The target was a type II toxin-antitoxin system YafQ family toxin from Serratia.

Target sequence: MDYTSRFDKDWARYDKTGRHDMSLIQTVSALLVARQMIPAEYLDHPLTGEWSDNREMHLGGDFLLVYKIYEEKDLIMLVALGTHAELFK

Starting minibinder sequence: SYERRMARNRRVARRILRYLRSPGFSVSSFPSEELLRLYARGFADTDDEEAISTIVELVRELQ

Co-folded model of the target and the binder:
């Protein structure tokens, strides 16, 4: 499990607003690392286009987690966090 | 051996703690037992409940 500098910056920005449950990221990260089913409510799905090989989850409202699985390295990378407008302009 | 397994379990527990203390993951609440067991299962890549429980105990001791 690892994360990008973009994710780190996104996380800090949203943590400061106090409007989101940042502990959800711990929850979904644990599920990913243990290869458990992601609850359907998170709408976990693959992305396409320039984001191919990435997936996204909905953490509530317009609050999205983008991540990538490197199966050959057994590594999960947290890539970005934000709204649709911020991530997919 | 016991010594080799415990050394591995401590190494896994330290990796989990390093991850949980990362700037991008510095949260106000420490993970629940259920979440720590998932982290242990994933980081150790094991279904061995004894190893999982030991790793969780080590994470709590080392935090």
């Amino acid at each position: 499990m690892d994360y990008t500098s973009r994710f780190d910056k996104d996380w800090a920005r949203y943590d400061k607003t106090g409007r989101h449950d940042m502990s959800l990221i711990q929850t979904v990260s644990a599920l990913l690392v243990a290869r458990q089913m992601i609850p359907a409510e998170y709408l976990d799905h693959p992305l396409t286009g320039e984001w191919s090989d990435n997936r996204e989850m909905h953490l509530g409202g317009d609050f999205l987690l983008v991540y990538k699985i490197y199966e050959e390295k057994d590594l999960i990378m947290l890539v970005a966090l934000g709204t649709h407008a911020e991530l997919f302009k | 051996s016991y010594e080799r397994r415990m050394a591995r379990n401590r190494r896994v527990a330290r990796r989990i703690l390093r991850y949980l203390r990362s700037p991008g993951f510095s949260v106000s609440s420490f993970p629940s037992e259920e979440l720590l067991r998932l982290y242990a299962r994933g980081f150790a890549d094991t279904d061995d409940e004894e190893a999982i429980s030991t790793i969780v105990e080590l994470v709590r001791e080392l935090q």

All structures and binding effects described here were predicted by computation rather than measured.

## Design 1

The binder mutation p.Val27Ile was evaluated, and the resulting design was predicted to bind about as tightly as the parent sequence, meaning the best design so far. In binder helix 2, Val27 only grazed target Trp11, Met22 and Gln26. The larger isoleucine found no lasting contact, and binder Gly24 lost its backbone hydrogen bond to target Trp11. Valine was kept.

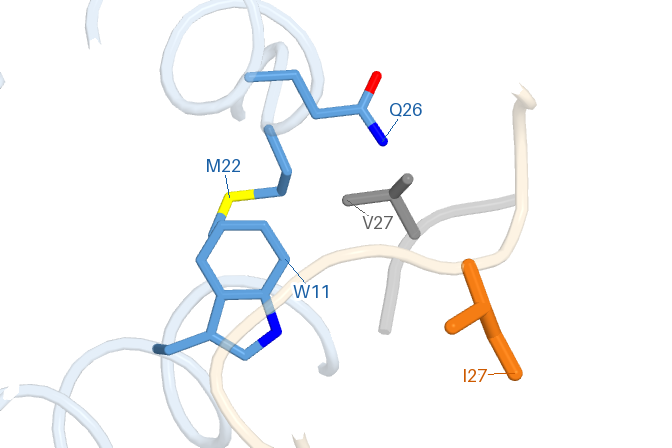
Binder p.Val27Ile, with the old side chain in gray, the new one in orange, and target Trp11, Met22 and Gln26 in blue. Dashes in these pictures mark polar contacts in a single prediction; some don't hold up in repeat predictions, and the text doesn't count them.

## Design 2

For p.Pro23Asn, predicted binding to the target was lower. Pro23, in binder helix 2, made only marginal contact with target Tyr3, Asp8 and Trp11, yet the variant could not be placed reliably on the target. Proline was retained, and its rigidity may have mattered more than its contacts.

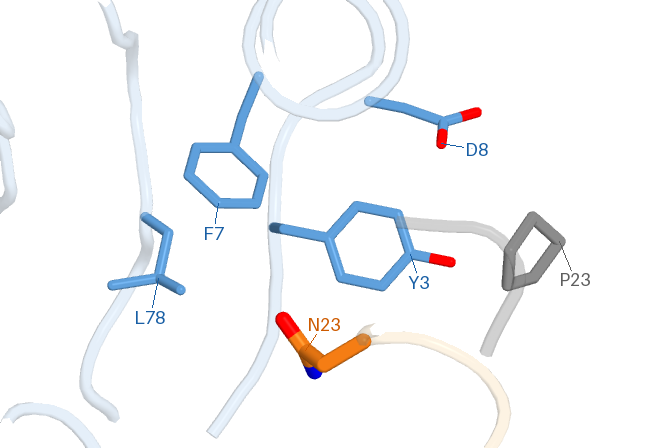
Binder p.Pro23Asn, overlaid on the parent pose, with target Tyr3, Phe7, Asp8 and Leu78.

## Design 3

What p.Gly42Lys produced was weaker predicted binding. Gly42, in binder helix 3, lay just within reach of target Val33 and Ala34, and with lysine the binding orientation became uncertain. A long, charged side chain probably fitted poorly so near these nonpolar residues. Glycine stayed.

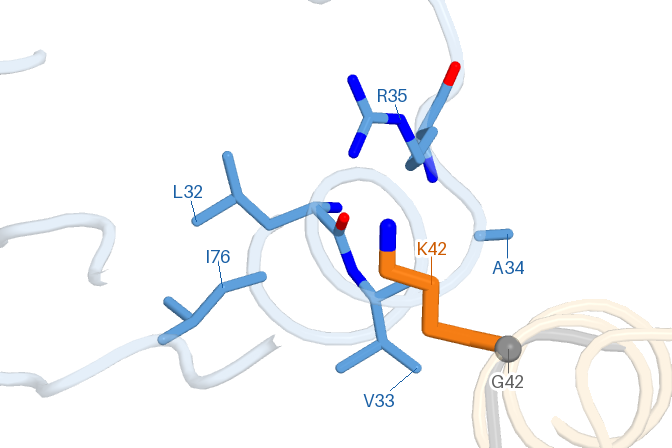
Binder p.Gly42Lys, overlaid on the parent pose, with target Leu32, Val33, Ala34, Arg35 and Ile76.

## Design 4

In the presence of p.Tyr19Leu, modelled binding appeared enhanced. Tyr19, in binder helix 1, had rested against target Met1 and hydrogen-bonded to target Ser29. Leucine kept the Met1 contact without that bond, while binder Phe25 gained contact with target Tyr3. A smaller aliphatic side chain may have suited the nonpolar methionine while letting neighboring residues settle. This design became the parent sequence.

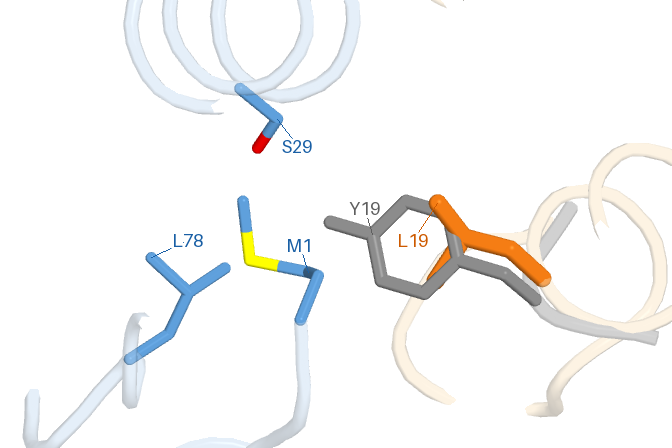
Binder p.Tyr19Leu beside target Met1, Ser29 and Leu78.

## Design 5

The mutation p.Phe43Pro was a large loss for predicted binding. Phe43, in binder helix 3, had covered target Val33, whereas the variant yielded no dependable model of the complex. Proline removed the aromatic ring and, lacking a backbone amide hydrogen, probably disturbed the helix. It was not adopted.

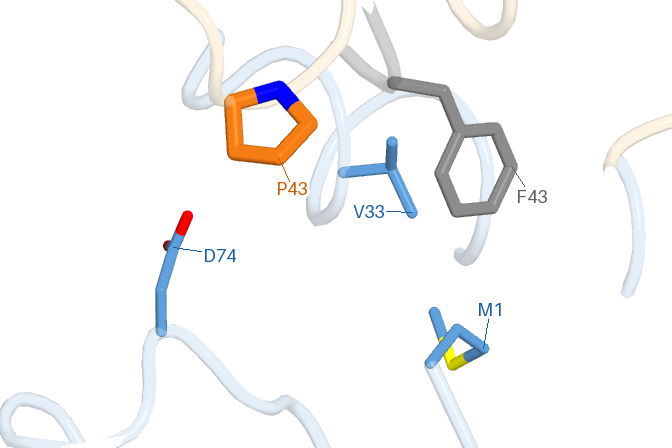
Binder p.Phe43Pro, overlaid on the parent pose, with target Met1, Val33 and Asp74.

## Design 6

Computed affinity for p.Leu38Tyr showed a steep decline from the parent sequence. Leu38, in binder helix 3, had nestled against target Ala30, Ala34 and Gln36. With tyrosine, no binding arrangement was well supported, possibly because the ring was too bulky for close packing against the alanines. Leucine was kept.

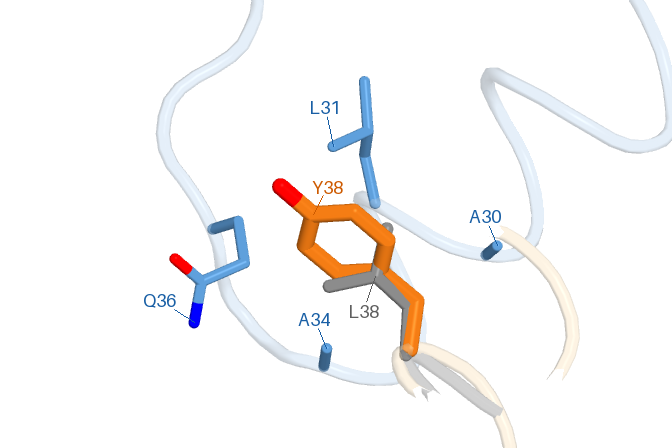
Binder p.Leu38Tyr, overlaid on the parent pose, with target Ala30, Leu31, Ala34 and Gln36.

## Design 7

When p.Leu38Glu was evaluated, the resulting design was predicted to bind far more loosely than the parent sequence and was set aside. Its position on the target was unresolved. Glutamate is near leucine in size, so the likely cost was burying a charge against target Ala30 and Ala34.

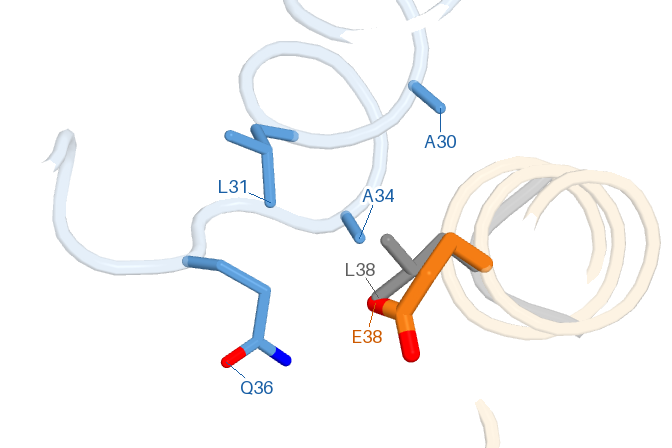
Binder p.Leu38Glu beside target Ala30, Leu31, Ala34 and Gln36.

## Design 8

For p.Leu38Pro, computed binding was much lower, and leucine again remained. No trustworthy pose emerged, and proline may have both bent binder helix 3 and left the target alanines uncovered. Together, the three replacements suggested that this site needed a nonpolar, moderately sized, helix-compatible residue.

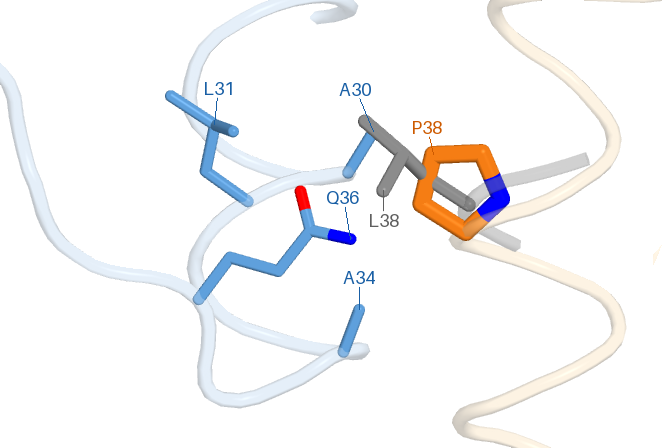
Binder p.Leu38Pro beside target Ala30, Leu31, Ala34 and Gln36.

## Design 9

The mutation p.Leu35His produced weaker predicted binding. Leu35, in binder helix 3, had leaned on target Gln26 and Thr27. Histidine touched target Thr27 and Ala30 and hydrogen-bonded to the threonine, but binder Leu19, Phe25 and Tyr39 lost packing against target Met1, Ile25 and Ser29, respectively. The new polar bond apparently did not repay those losses, and the mutation was dropped.

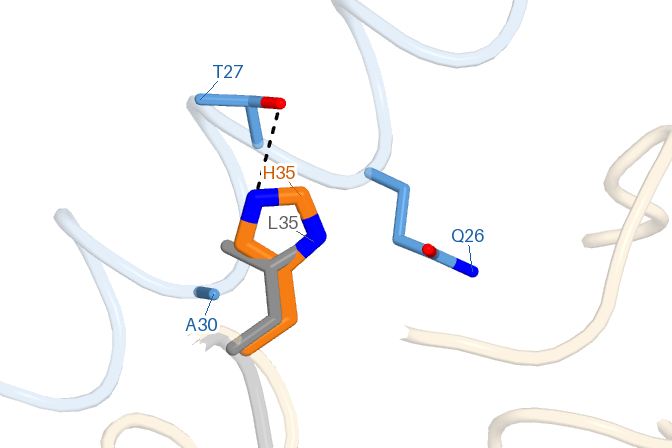
Binder p.Leu35His beside target Gln26, Thr27 and Ala30.

## Design 10

With p.Ser26Val present, modelled binding appeared essentially unaffected. At this position in binder helix 2, serine and valine alike merely brushed target Trp11, so the added nonpolar surface presumably had little to cover. Serine was retained.

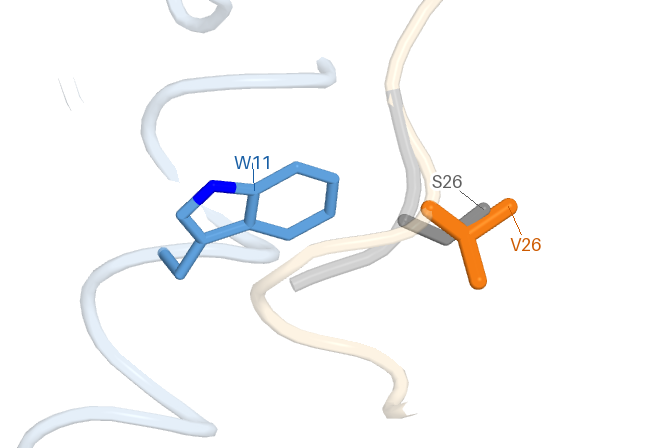
Binder p.Ser26Val beside target Trp11.

## Design 11

The mutation p.Gly24Val was a large gain for predicted binding. Gly24, in binder helix 2, had formed backbone hydrogen bonds to target Asp8 and Trp11. Valine instead made a backbone hydrogen bond to target Tyr3 and set its side chain against target Tyr3, Phe7 and Trp11. Elsewhere, binder Tyr39 gained packing against target Gln26, while binder Phe25 left target Leu78. Filling the aromatic patch with a compact hydrophobic group probably drove the gain. The mutation was carried forward alongside p.Tyr19Leu.

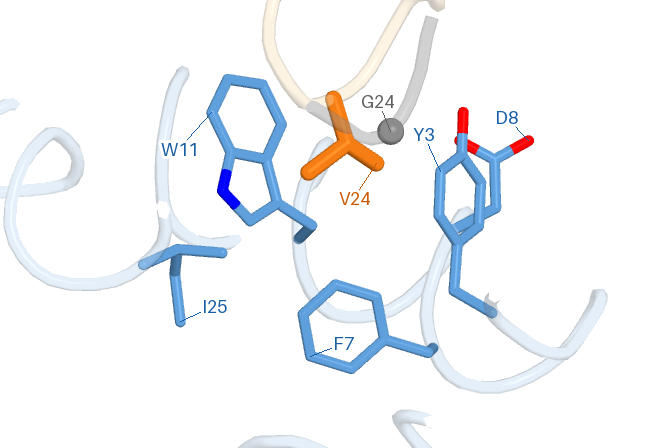
Binder p.Gly24Val beside target Tyr3, Phe7, Asp8, Trp11 and Ile25.

## Design 12

Computed affinity for p.Phe43Tyr showed no clear departure from the parent sequence. Tyrosine preserved the contact with target Val33 and added a hydrogen bond to the backbone of target Met1. Binder Leu35 reached target Ala30, but binder Ser29 lost its backbone hydrogen bond to target Gln26. Either aromatic ring seemed sufficient, and phenylalanine stayed.

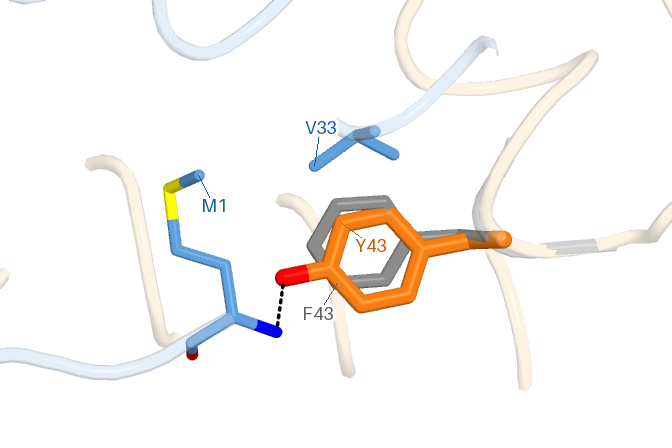
Binder p.Phe43Tyr beside target Met1 and Val33.

## Design 13

On evaluation of p.Val27Gly, the resulting design was predicted to bind more tightly than the parent sequence, which it replaced. Binder Val27 had by now come to rest against target Trp11, whereas glycine made no persistent contact. The contacts did not explain the improvement, although greater backbone freedom might have contributed.

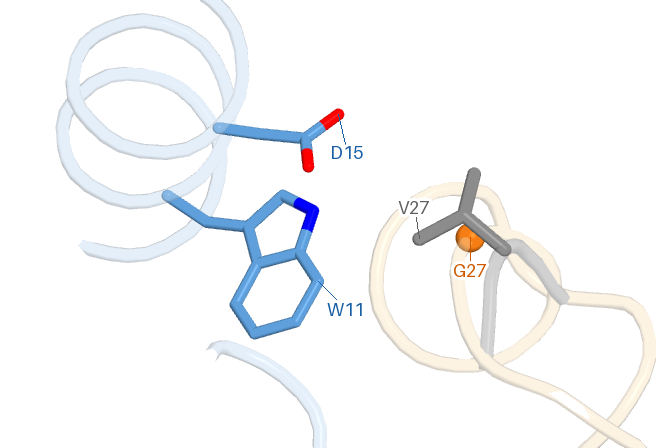
Binder p.Val27Gly beside target Trp11 and Asp15.

## Design 14

For p.Pro31His, predicted binding was much lower. Pro31, in a binder loop, had sat against target Gln26, and histidine held no stable contact. Binder Phe25 gained contact with target Met1, but hydrogen bonds were lost from binder Ser22 and Val24 to target Tyr3, and from binder Ser29 to target Gln26. Proline, which was kept, may have held this stretch in its binding shape.

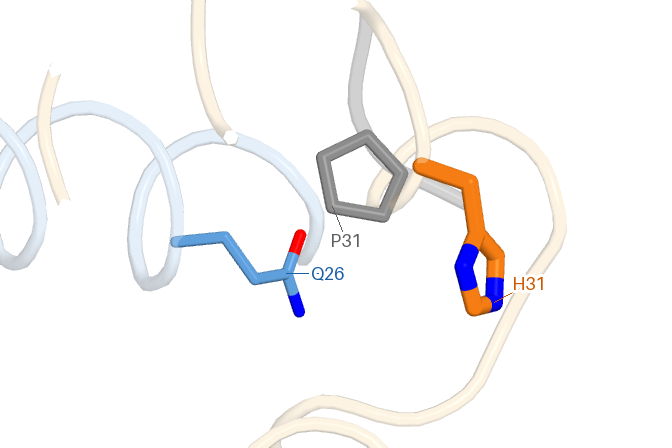
Binder p.Pro31His beside target Gln26.

## Design 15

What p.Val24Met produced was far weaker modelled binding. Methionine still touched target Phe7 and Trp11, but traded target Tyr3 and Asp8 for Met1 and Leu78, and its backbone hydrogen bond moved to target Gln26. Despite new packing by binder Leu35 and Phe43, binder Ser22 and Phe25 both lost interactions with target Tyr3. The longer side chain probably shifted the binder, so valine remained.

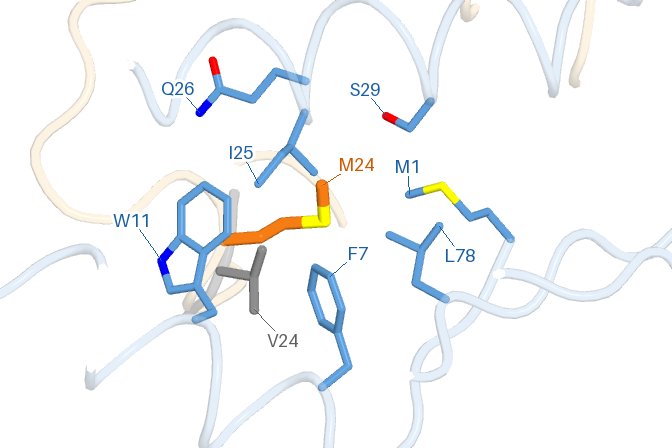
Binder p.Val24Met beside target Met1, Phe7, Trp11, Ile25, Gln26, Ser29 and Leu78.

## Design 16

In the presence of p.Leu19Phe, computed binding appeared greatly diminished. Phenylalanine kept the contact with target Met1 and extended to target Ser29. New hydrogen bonds joined binder Val24 to target Trp11 and binder Tyr39 to target Ala30. However, target Tyr3 lost its hydrogen bonds with binder Ser22 and Val24 and its packing with binder Phe25, suggesting that the ring displaced that segment. Leucine was retained.

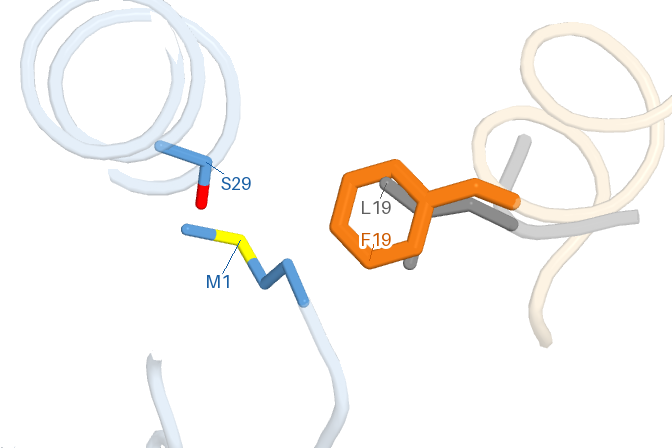
Binder p.Leu19Phe beside target Met1 and Ser29.

## Design 17

The mutation p.Pro31Ala was a loss for predicted binding and was not adopted. Alanine gave up the contact with target Gln26, as did binder Phe25, and binder Val24 and Ser29 lost their backbone hydrogen bonds to the target. New packing by binder Pro23 and Phe25 did not compensate. That both a small and a large replacement fared worse pointed to a role for the proline ring itself.

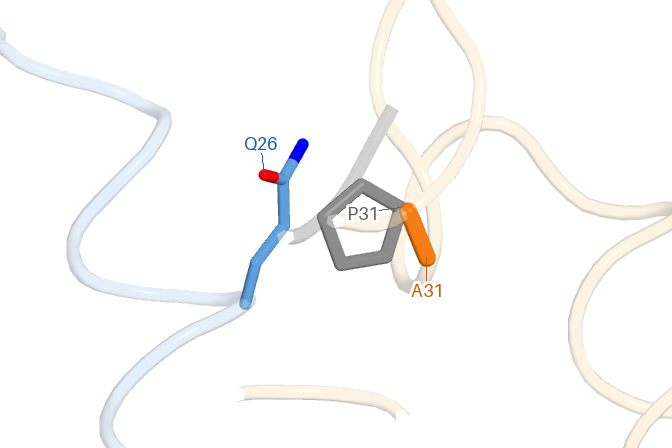
Binder p.Pro31Ala beside target Gln26.

## Design 18

Computed affinity for p.Leu19Tyr showed a sharp decline from the parent sequence, which was kept. The restored tyrosine touched target Met1 and Ser29 and regained its hydrogen bond to the serine. As with phenylalanine, binder Val24 bonded to target Trp11, while binder Ser22, Val24 and Phe25 lost interactions with target Tyr3. The shared pattern implicated aromatic bulk rather than the hydroxyl group.

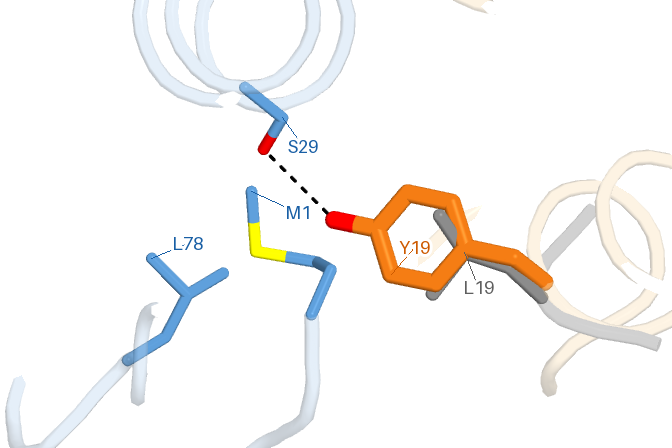
Binder p.Leu19Tyr beside target Met1, Ser29 and Leu78.

## Final design and target preferences

Design 13, carrying p.Tyr19Leu + p.Gly24Val + p.Val27Gly, was the best overall. It was predicted to bind far better than the starting sequence, and its interface was modelled with confidence.

Final sequence: SYERRMARNRRVARRILRLLRSPVFSGSSFPSEELLRLYARGFADTDDEEAISTIVELVRELQ

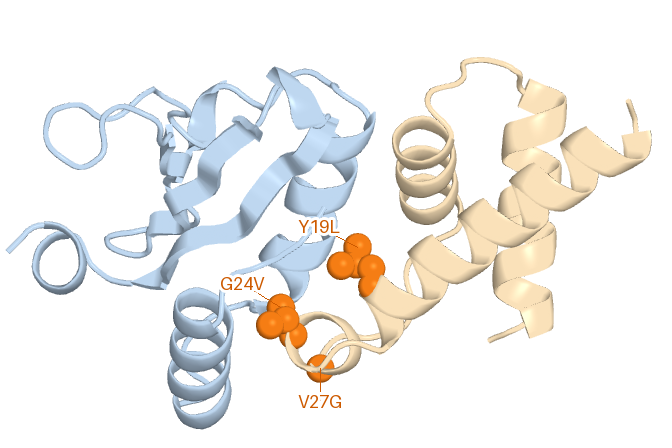
The final complex, with the target in pale blue, the binder in pale orange and side chains that differ from the start as orange spheres.

The predictions favored compact hydrophobic side chains at binder positions 19 and 24: leucine against target Met1, and valine against target Tyr3, Phe7 and Trp11. Binder Ser22, Val24 and Phe25 together engaged target Tyr3. In binder helix 3, the favored design kept leucines at 35 and 38 and aromatic rings at 39 and 43, covering the target from Gln26 to Gln36. The models also preferred proline at binder positions 23 and 31 and glycine at 27 and 42. Binder Asp45 formed a salt bridge with target Arg35, although, like binder Ser22, Phe25 and Tyr39, it was never varied.

The predictions disfavored aromatic rings at binder position 19, methionine at 24, histidine at 35, tyrosine or glutamate at 38, lysine at 42, and proline at 38 or 43. Added contacts did not improve predicted binding when they came at the expense of the hydrogen bonds to target Tyr3.